# Tuning a nanobody against the LppP/LprE lipoprotein

The surface this nanobody covers on the LppP/LprE lipoprotein of Corynebacterium humireducens is mostly loops, including a proline-rich stretch and the C-terminal tail, with a little helix at the edges. The structures and outcomes described here are computed, so take them as plausible predictions that no experiment has checked.

Target: MRRLLPALALPLLLVACADAEHCGVDTEAAAIHDNIHRVPPPTLEGEGWEYYGHSDYDPCADLSYAVVFVTGSTHAQKQNQIMLFHRGEYLGVGLLAPQVYRHWEGDGQEVHVRLIDYEAMEADGAPNAAAANYEVDLTFRWNGERVEPVGRIPNLGHAE

Starting nanobody: QVQLVESGGGLVQAGGSLRLSCAASGYTSSIYYMGWFRQAPGKEREGVAAMILRDGRTLYADSVKGRFTISRDKGKNTVYLQMDSLKPEDTATYYCAANTARSIGYFRFQWGQGTQVTVSS

Backbone model:
């Protein structure tokens, strides 16, 4: 029987830290490739996701991201999705439905994104050429237990 | 084009239950997800529950987890929101909404007319 060391000491000192000891941004991490199939599908039937290296994935970060784009898409398709990770574990996506994210930046605790607000465009009757005037900011924040969205969620989106 | 028709709202005592329905018709093959939003007077619209129709994946607001359940009638493009253990703070107009895929890079949103849910103590 292992008495484990007294239960109180064990959480500090475990084998479970092996991956955490390999800190640092790793845009080629297996965690990204192994989990891309879990991302909800693109809006177009028959399409999937492809990873092109846009990430700050870090197994030691409280929150980090990877961006995936519609498989075989050219610049013109632009539909994409944000994968989120907590200390190496895949958590899910930022918003349930795919978006057109135009900017993404993480600091190990928060992921700041900017995306096209098609809901606002529709309300204003704006043409697609005006899309750059409808970019809005949204932040995903690790709050100690889960990812919390900060800001208004556009496009009738649902945060995890 | 997609049309959404809601039903099932009403007045109920705290602790009670209601079931909302949303039937989609028209070009329903374009629907990516359907979901429920609510808005109380003086408050911002809040997402309540959603389902991706292609794979059945669901998501709930923290405030309703364990009390509300979204489901669908397979073969009919109808989603339901079963609301149990209702509280006065659940009082709101509830809207069914759908996100539809029309073409690459274009998102469209369809709204139901809204149905009032009032929870009295």
């Amino acid at each position: 029987m292992r008495r484990l060391l007294p239960a109180l000491a064990l959480p500090l000192l475990l084998v479970a830290c092996a991956d955490a000891e390999h800190c640092g941004v790793d845009t080629e991490a297996a965690a990204i490739h192994d989990n891309i199939h879990r991302v909800p599908p693109p809006t177009l039937e028959g399409e999937g996701w492809e990873y092109y290296g846009h990430s700050d994935y870090d197994p030691c970060a409280d929150l980090s991201y990877a961006v995936v784009f519609v498989t075989g898409s050219t610049h013109a398709q632009k539909q994409n999705q944000i994968m989120l990770f907590h200390r190496g574990e895949y958590l899910g996506v930022g918003l349930l439905a795919p978006q057109v994210y135009r900017h993404w930046e993480g600091d190990g605790q928060e992921v700041h994104v900017r995306l096209i607000d098609y809901e606002a465009m529709e309300a204003d009757g704006a043409p697609n050429a005006a899309a750059a005037n409808y970019e809005v900011d949204l932040t995903f924040r690790w709050n100690g237990e889960r990812v919390e969205p900060v800001g208004r969620i556009p496009n009738l989106g649902h945060a995890e | 084009q997609v049309q959404l028709v809601e039903s099932g709202g009403g007045l109920v005592q705290a602790g009670g239950s209601l079931r909302l329905s949303c039937a989609a018709s028209g070009y329903t093959s374009s629907i990516y997800y359907m979901g429920w939003f609510r808005q109380a007077p003086g408050k911002e619209r809040e997402g309540v529950a959603a389902m991706i129709l292609r794979d059945g994946r669901t998501l709930y607001a923290d405030s309703v987890k364990g009390r509300f359940t979204i489901s669908r009638d397979k073969g009919k493009n109808t989603v339901y929101l079963q609301m149990d253990s209702l509280k006065p703070e659940d009082t709101a107009t509830y809207y069914c909404a759908a996100n539809t895929a029309r073409s690459i890079g274009y998102f469209r949103f369809q709204w139901g007319q809204g149905t009032q849910v009032t929870v009295s103590s």

Numbering runs sequentially along each chain, with no antibody scheme applied. Each round makes a swap in the best design so far, which I call the parent.

## CDR3 beside the target's Gln77

Round 1 is Gly105→Ser, and the predicted result is an improvement. Glycine only grazes the target's Tyr118. Serine hydrogen-bonds to the backbone of target Gln77, while its own backbone bonds to Tyr118. The neighbouring binder residue, Ile104, also gains a backbone hydrogen bond to target Gln79. A small polar side chain probably helps anchor the loop here, and serine is also less flexible than glycine. Ser105 carries forward.

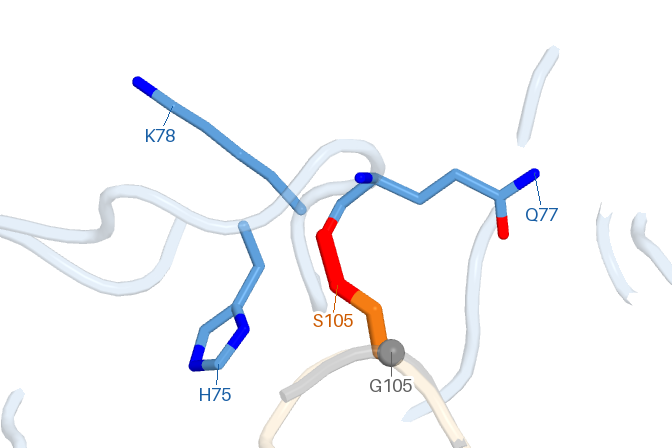
Gly105→Ser near target His75, Gln77 and Lys78, with the old side chain in gray, the new one in orange and target residues in blue. These views use one predicted model apiece and draw its polar contacts as dashes; the description keeps to bonds found in a majority of the models.

## CDR2 against the target's Pro40 and Leu96

Round 2 tries Arg57→Thr, which is modelled to bind about as well as the parent. Arginine hydrogen-bonds to the backbone of target Arg38 and lies against Pro40. Threonine is too short for that bond and just brushes Pro40 and Leu96. The arginine's hydrogen bond seems dispensable, but replacing it gains nothing, so Arg57 stays.

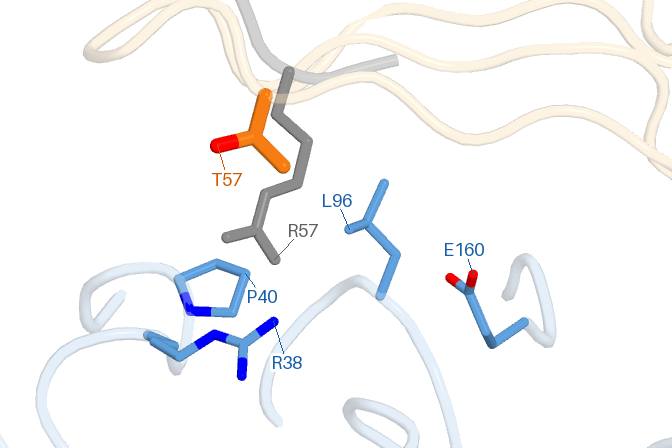
Arg57→Thr with target Arg38, Pro40, Leu96 and Glu160.

In round 3, there is reason to expect that Ile52→Val weakens binding. Isoleucine touches both Pro40 and Leu96 on the target, whereas valine, a carbon shorter, keeps only Leu96. Elsewhere, binder Phe37 loses target His158, and binder Arg57 and Ser105 lose their hydrogen bonds to the target's Arg38 and Gln77. In this parent, trimming the hydrophobic contact appears to unsettle the wider interface. Ile52 is kept.

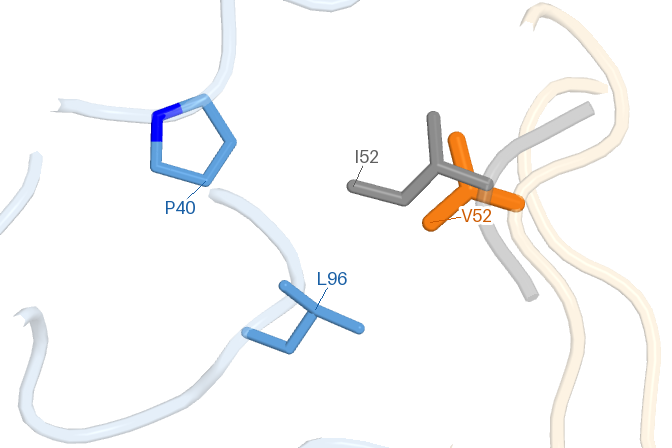
Ile52→Val beside target Pro40 and Leu96.

Round 4, Ile52→Lys, is predicted to be severely detrimental to binding. The variant cannot be placed reliably on the target, so there are no new contacts to read. My inference is that a long, charged side chain fits badly against the target's nonpolar Pro40 and Leu96, which offer nothing to repay the cost of stripping away its water. The swap is dropped.

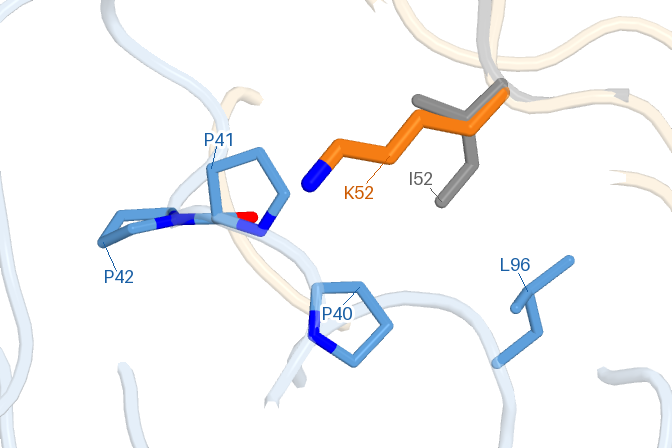
Ile52→Lys, laid onto the parent's pose, with target Pro40, Pro41, Pro42 and Leu96.

Round 5 brings Arg57→Asn, a computed setback. Asparagine gives up the contacts with target Arg38 and Pro40 and finds no lasting replacement. An unfavourable approach between binder Arg45 and target Arg152 also disappears, without rescuing the variant. Since threonine is tolerated, the missing hydrogen bond alone cannot be the explanation. Perhaps what matters is some nonpolar contact near Pro40, which both arginine and threonine supply. The parent stands.

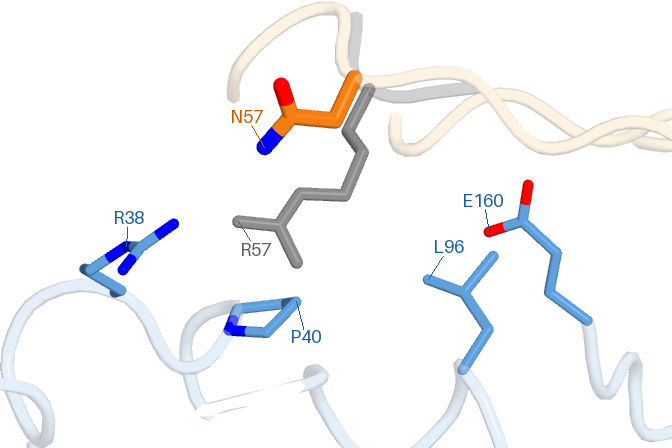
Arg57→Asn with target Arg38, Pro40, Leu96 and Glu160.

## CDR3 beside the target's Asn128

Round 6 is Tyr106→Leu, which makes the nanobody a poorer predicted binder than the parent. Tyrosine rests against target Asn128, while leucine holds no consistent contact. Binder Ser105 loses its bond to target Gln77, and the like-charge approach of binder Arg45 to target Arg152 goes too. The broad aromatic ring may both reach the target and support the loop next to it. Tyr106 remains.

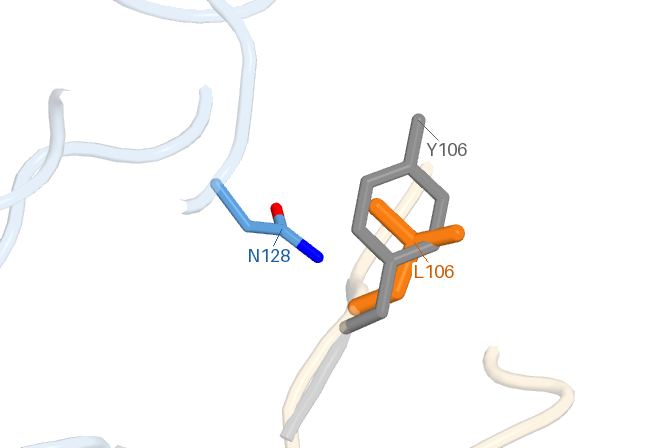
Tyr106→Leu near target Asn128.

## CDR2 along the target's tail

For round 7, expect Leu59→Lys to weaken binding. Leucine sits against target Leu96, His158 and Glu160. Lysine leaves Leu96, runs along His158, Ala159 and Glu160, and hydrogen-bonds to the tail's backbone. Binder Tyr106 also picks up target Tyr118. These contacts look attractive and do not explain the result, though confining a charged side chain and a chain end may cost more than the bonds return. Lysine is not kept.

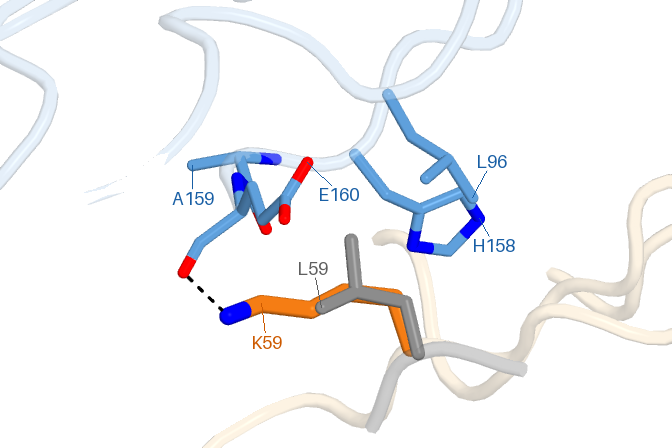
Leu59→Lys with target Leu96, His158, Ala159 and Glu160.

Round 8, Leu59→Gly, comes out as beneficial for predicted binding. Leucine's close contacts give way to faint ones with target Leu96, His158 and Ala159, and binder Phe107 loses target Gln99. Again, the contacts alone do not account for the outcome. One reading that fits leucine, lysine and glycine is that the target's tail needs room here. Gly59 joins Ser105 in the parent.

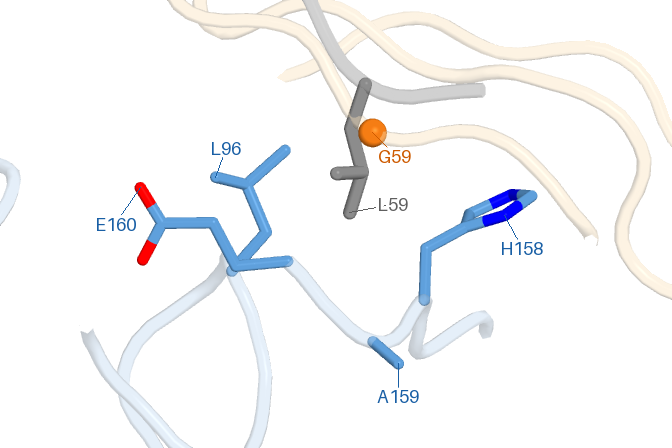
Leu59→Gly with target Leu96, His158, Ala159 and Glu160.

## CDR3 facing the target's Pro98 and His75

Round 9 makes the swap Asn99→Arg, and the modelled verdict is an improvement. Asparagine only skims target Ala97 and Asn155, but arginine is long enough to hydrogen-bond to the backbone of target Pro98. A backbone carbonyl is a natural partner for its positively charged tip.

The rest of CDR3 shifts as well. Binder Ser103 gains a backbone bond to target His75, and Tyr106 meets target Thr43 and Leu44. Meanwhile, binder Ile104 leaves Leu44, and Ser105 loses its backbone bond to target Tyr118. The benefit may come from this reseating as much as from arginine's own bond. Arg99 carries forward.

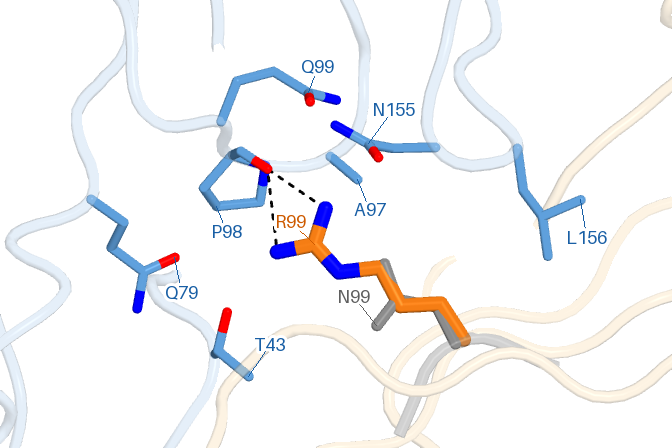
Asn99→Arg among target Thr43, Gln79, Ala97, Pro98, Gln99, Asn155 and Leu156.

In round 10, Ile104→Leu gives a predicted binder equivalent to the parent. Both isomers make only glancing contact with target His75, so the position of the branch probably matters little. Ile104 stays.

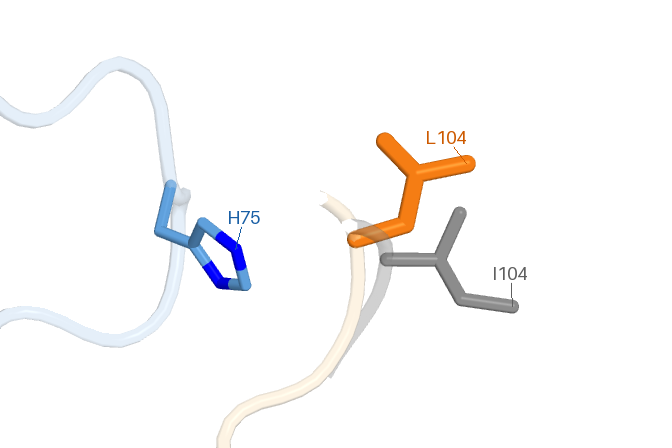
Ile104→Leu next to target His75.

## CDR2 at the target's Pro40 and Pro41

Round 11 repeats Ile52→Val on the current parent, and this time binding is expected to be neither stronger nor weaker. Valine keeps target Leu96 and trades isoleucine's contact with Pro40 for Pro41. Binder Arg57 gains target Glu160, while Arg99 adds a hydrogen bond to target Gln79 and a contact with Ala97.

The parent has acquired Gly59 and Arg99 since round 3 and may now absorb the smaller side chain more easily, though we cannot say which of them is responsible. A swap's effect can depend on its background. With no gain, Ile52 is retained.

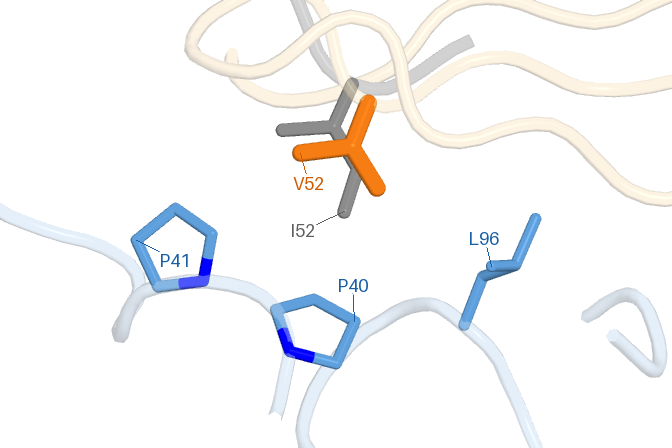
Ile52→Val with target Pro40, Pro41 and Leu96.

Round 12, Asp55→Glu, is neutral for computed binding. Either acid leans on target Pro41. The charge is unchanged and the extra methylene finds no new partner, which likely explains the tie. Asp55 stays.

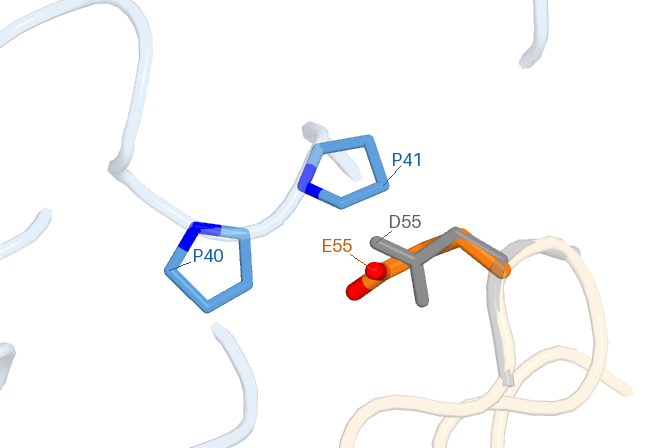
Asp55→Glu beside target Pro40 and Pro41.

## CDR3 at the target's His75 and Pro98

Round 13 is Ser103→Ala, a neutral change by prediction. The hydrogen bond to target His75 comes from the binder's backbone, so alanine makes it just as serine does. The hydroxyl appears unnecessary, and the parent is unchanged.

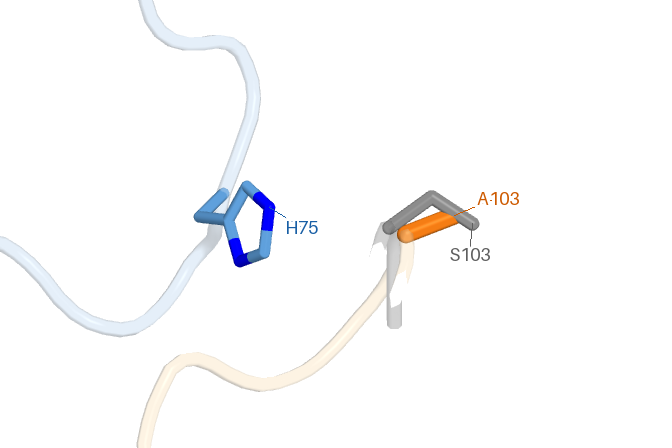
Ser103→Ala next to target His75.

Round 14 tries Ser103→Glu, which also matches the parent in modelled binding. The backbone bond to target His75 survives the larger, charged side chain. Taken with alanine, this suggests that the position contributes mainly through its main chain. Ser103 is kept.

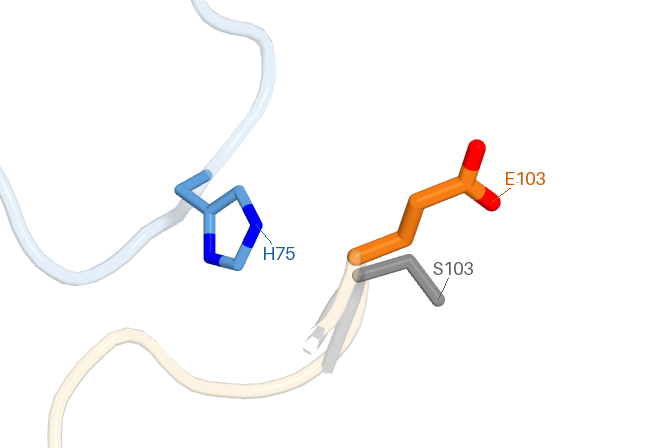
Ser103→Glu next to target His75.

In round 15, Arg99→Asp is likely to weaken binding, according to the prediction. Aspartate loses the bond to the backbone of target Pro98 and only grazes Leu156. Binder Ile104 regains target Leu44, but Asp55 loses target Pro41, Ser103 loses its bond to His75, and Tyr106 leaves Thr43. This partly undoes the rearrangement of round 9. Asparagine is short, and aspartate is both short and unable to donate a hydrogen bond, so the site seems to prefer a long donor. Arg99 stays.

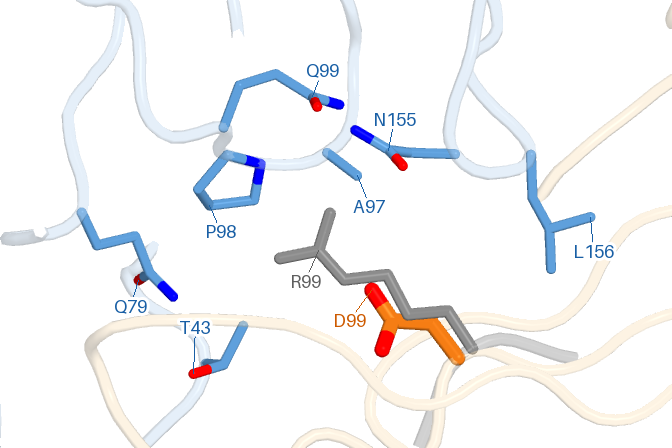
Arg99→Asp among target Thr43, Gln79, Ala97, Pro98, Gln99, Asn155 and Leu156.

## The whole interface

The best design combines Gly105→Ser, Leu59→Gly and Asn99→Arg. It is predicted to bind far better than the start, and its interface is modelled with confidence.

Final nanobody: QVQLVESGGGLVQAGGSLRLSCAASGYTSSIYYMGWFRQAPGKEREGVAAMILRDGRTGYADSVKGRFTISRDKGKNTVYLQMDSLKPEDTATYYCAARTARSISYFRFQWGQGTQVTVSS

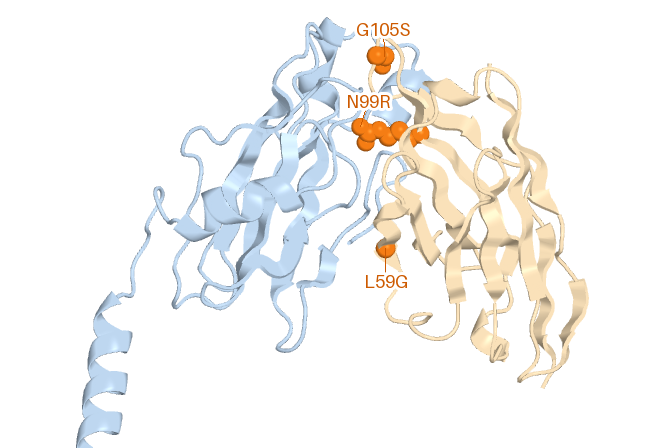
The final complex, with the target in pale blue, the binder in pale orange and the side chains that differ from the start as orange spheres.

The predictions favour an aromatic and hydrophobic centre. Binder Tyr32 covers the target's Thr43, Ala97 and Pro98, while Tyr33, Phe37, Phe109 and Trp111 gather around target Leu156. Phe107 and Phe109 meet target Tyr118 and Asn155. Around this, binder Arg54 bonds to the backbone of target Pro42 and Thr43, and Arg45, Asp62 and Arg57 form salt bridges with target Glu119, Arg146 and Glu160, respectively. Of these binder residues only Arg57 is varied, so the others' importance is inferred from the structure.

In CDR2, the predictions favour a branched hydrophobe at 52, with isoleucine the safer choice, arginine or threonine at 57, and glycine at 59 beside the target's tail. In CDR3, they favour arginine at 99 to reach the target's backbone, serine at 105, and tyrosine at 106, which ends up hydrogen-bonded to target Glu47 and Ser73. Binder positions 55, 103 and 104 tolerate the swaps tried.

The computed results argue most strongly against lysine at 52. They also discourage asparagine at 57, bulk at 59, a short acid at 99 and leucine at 106.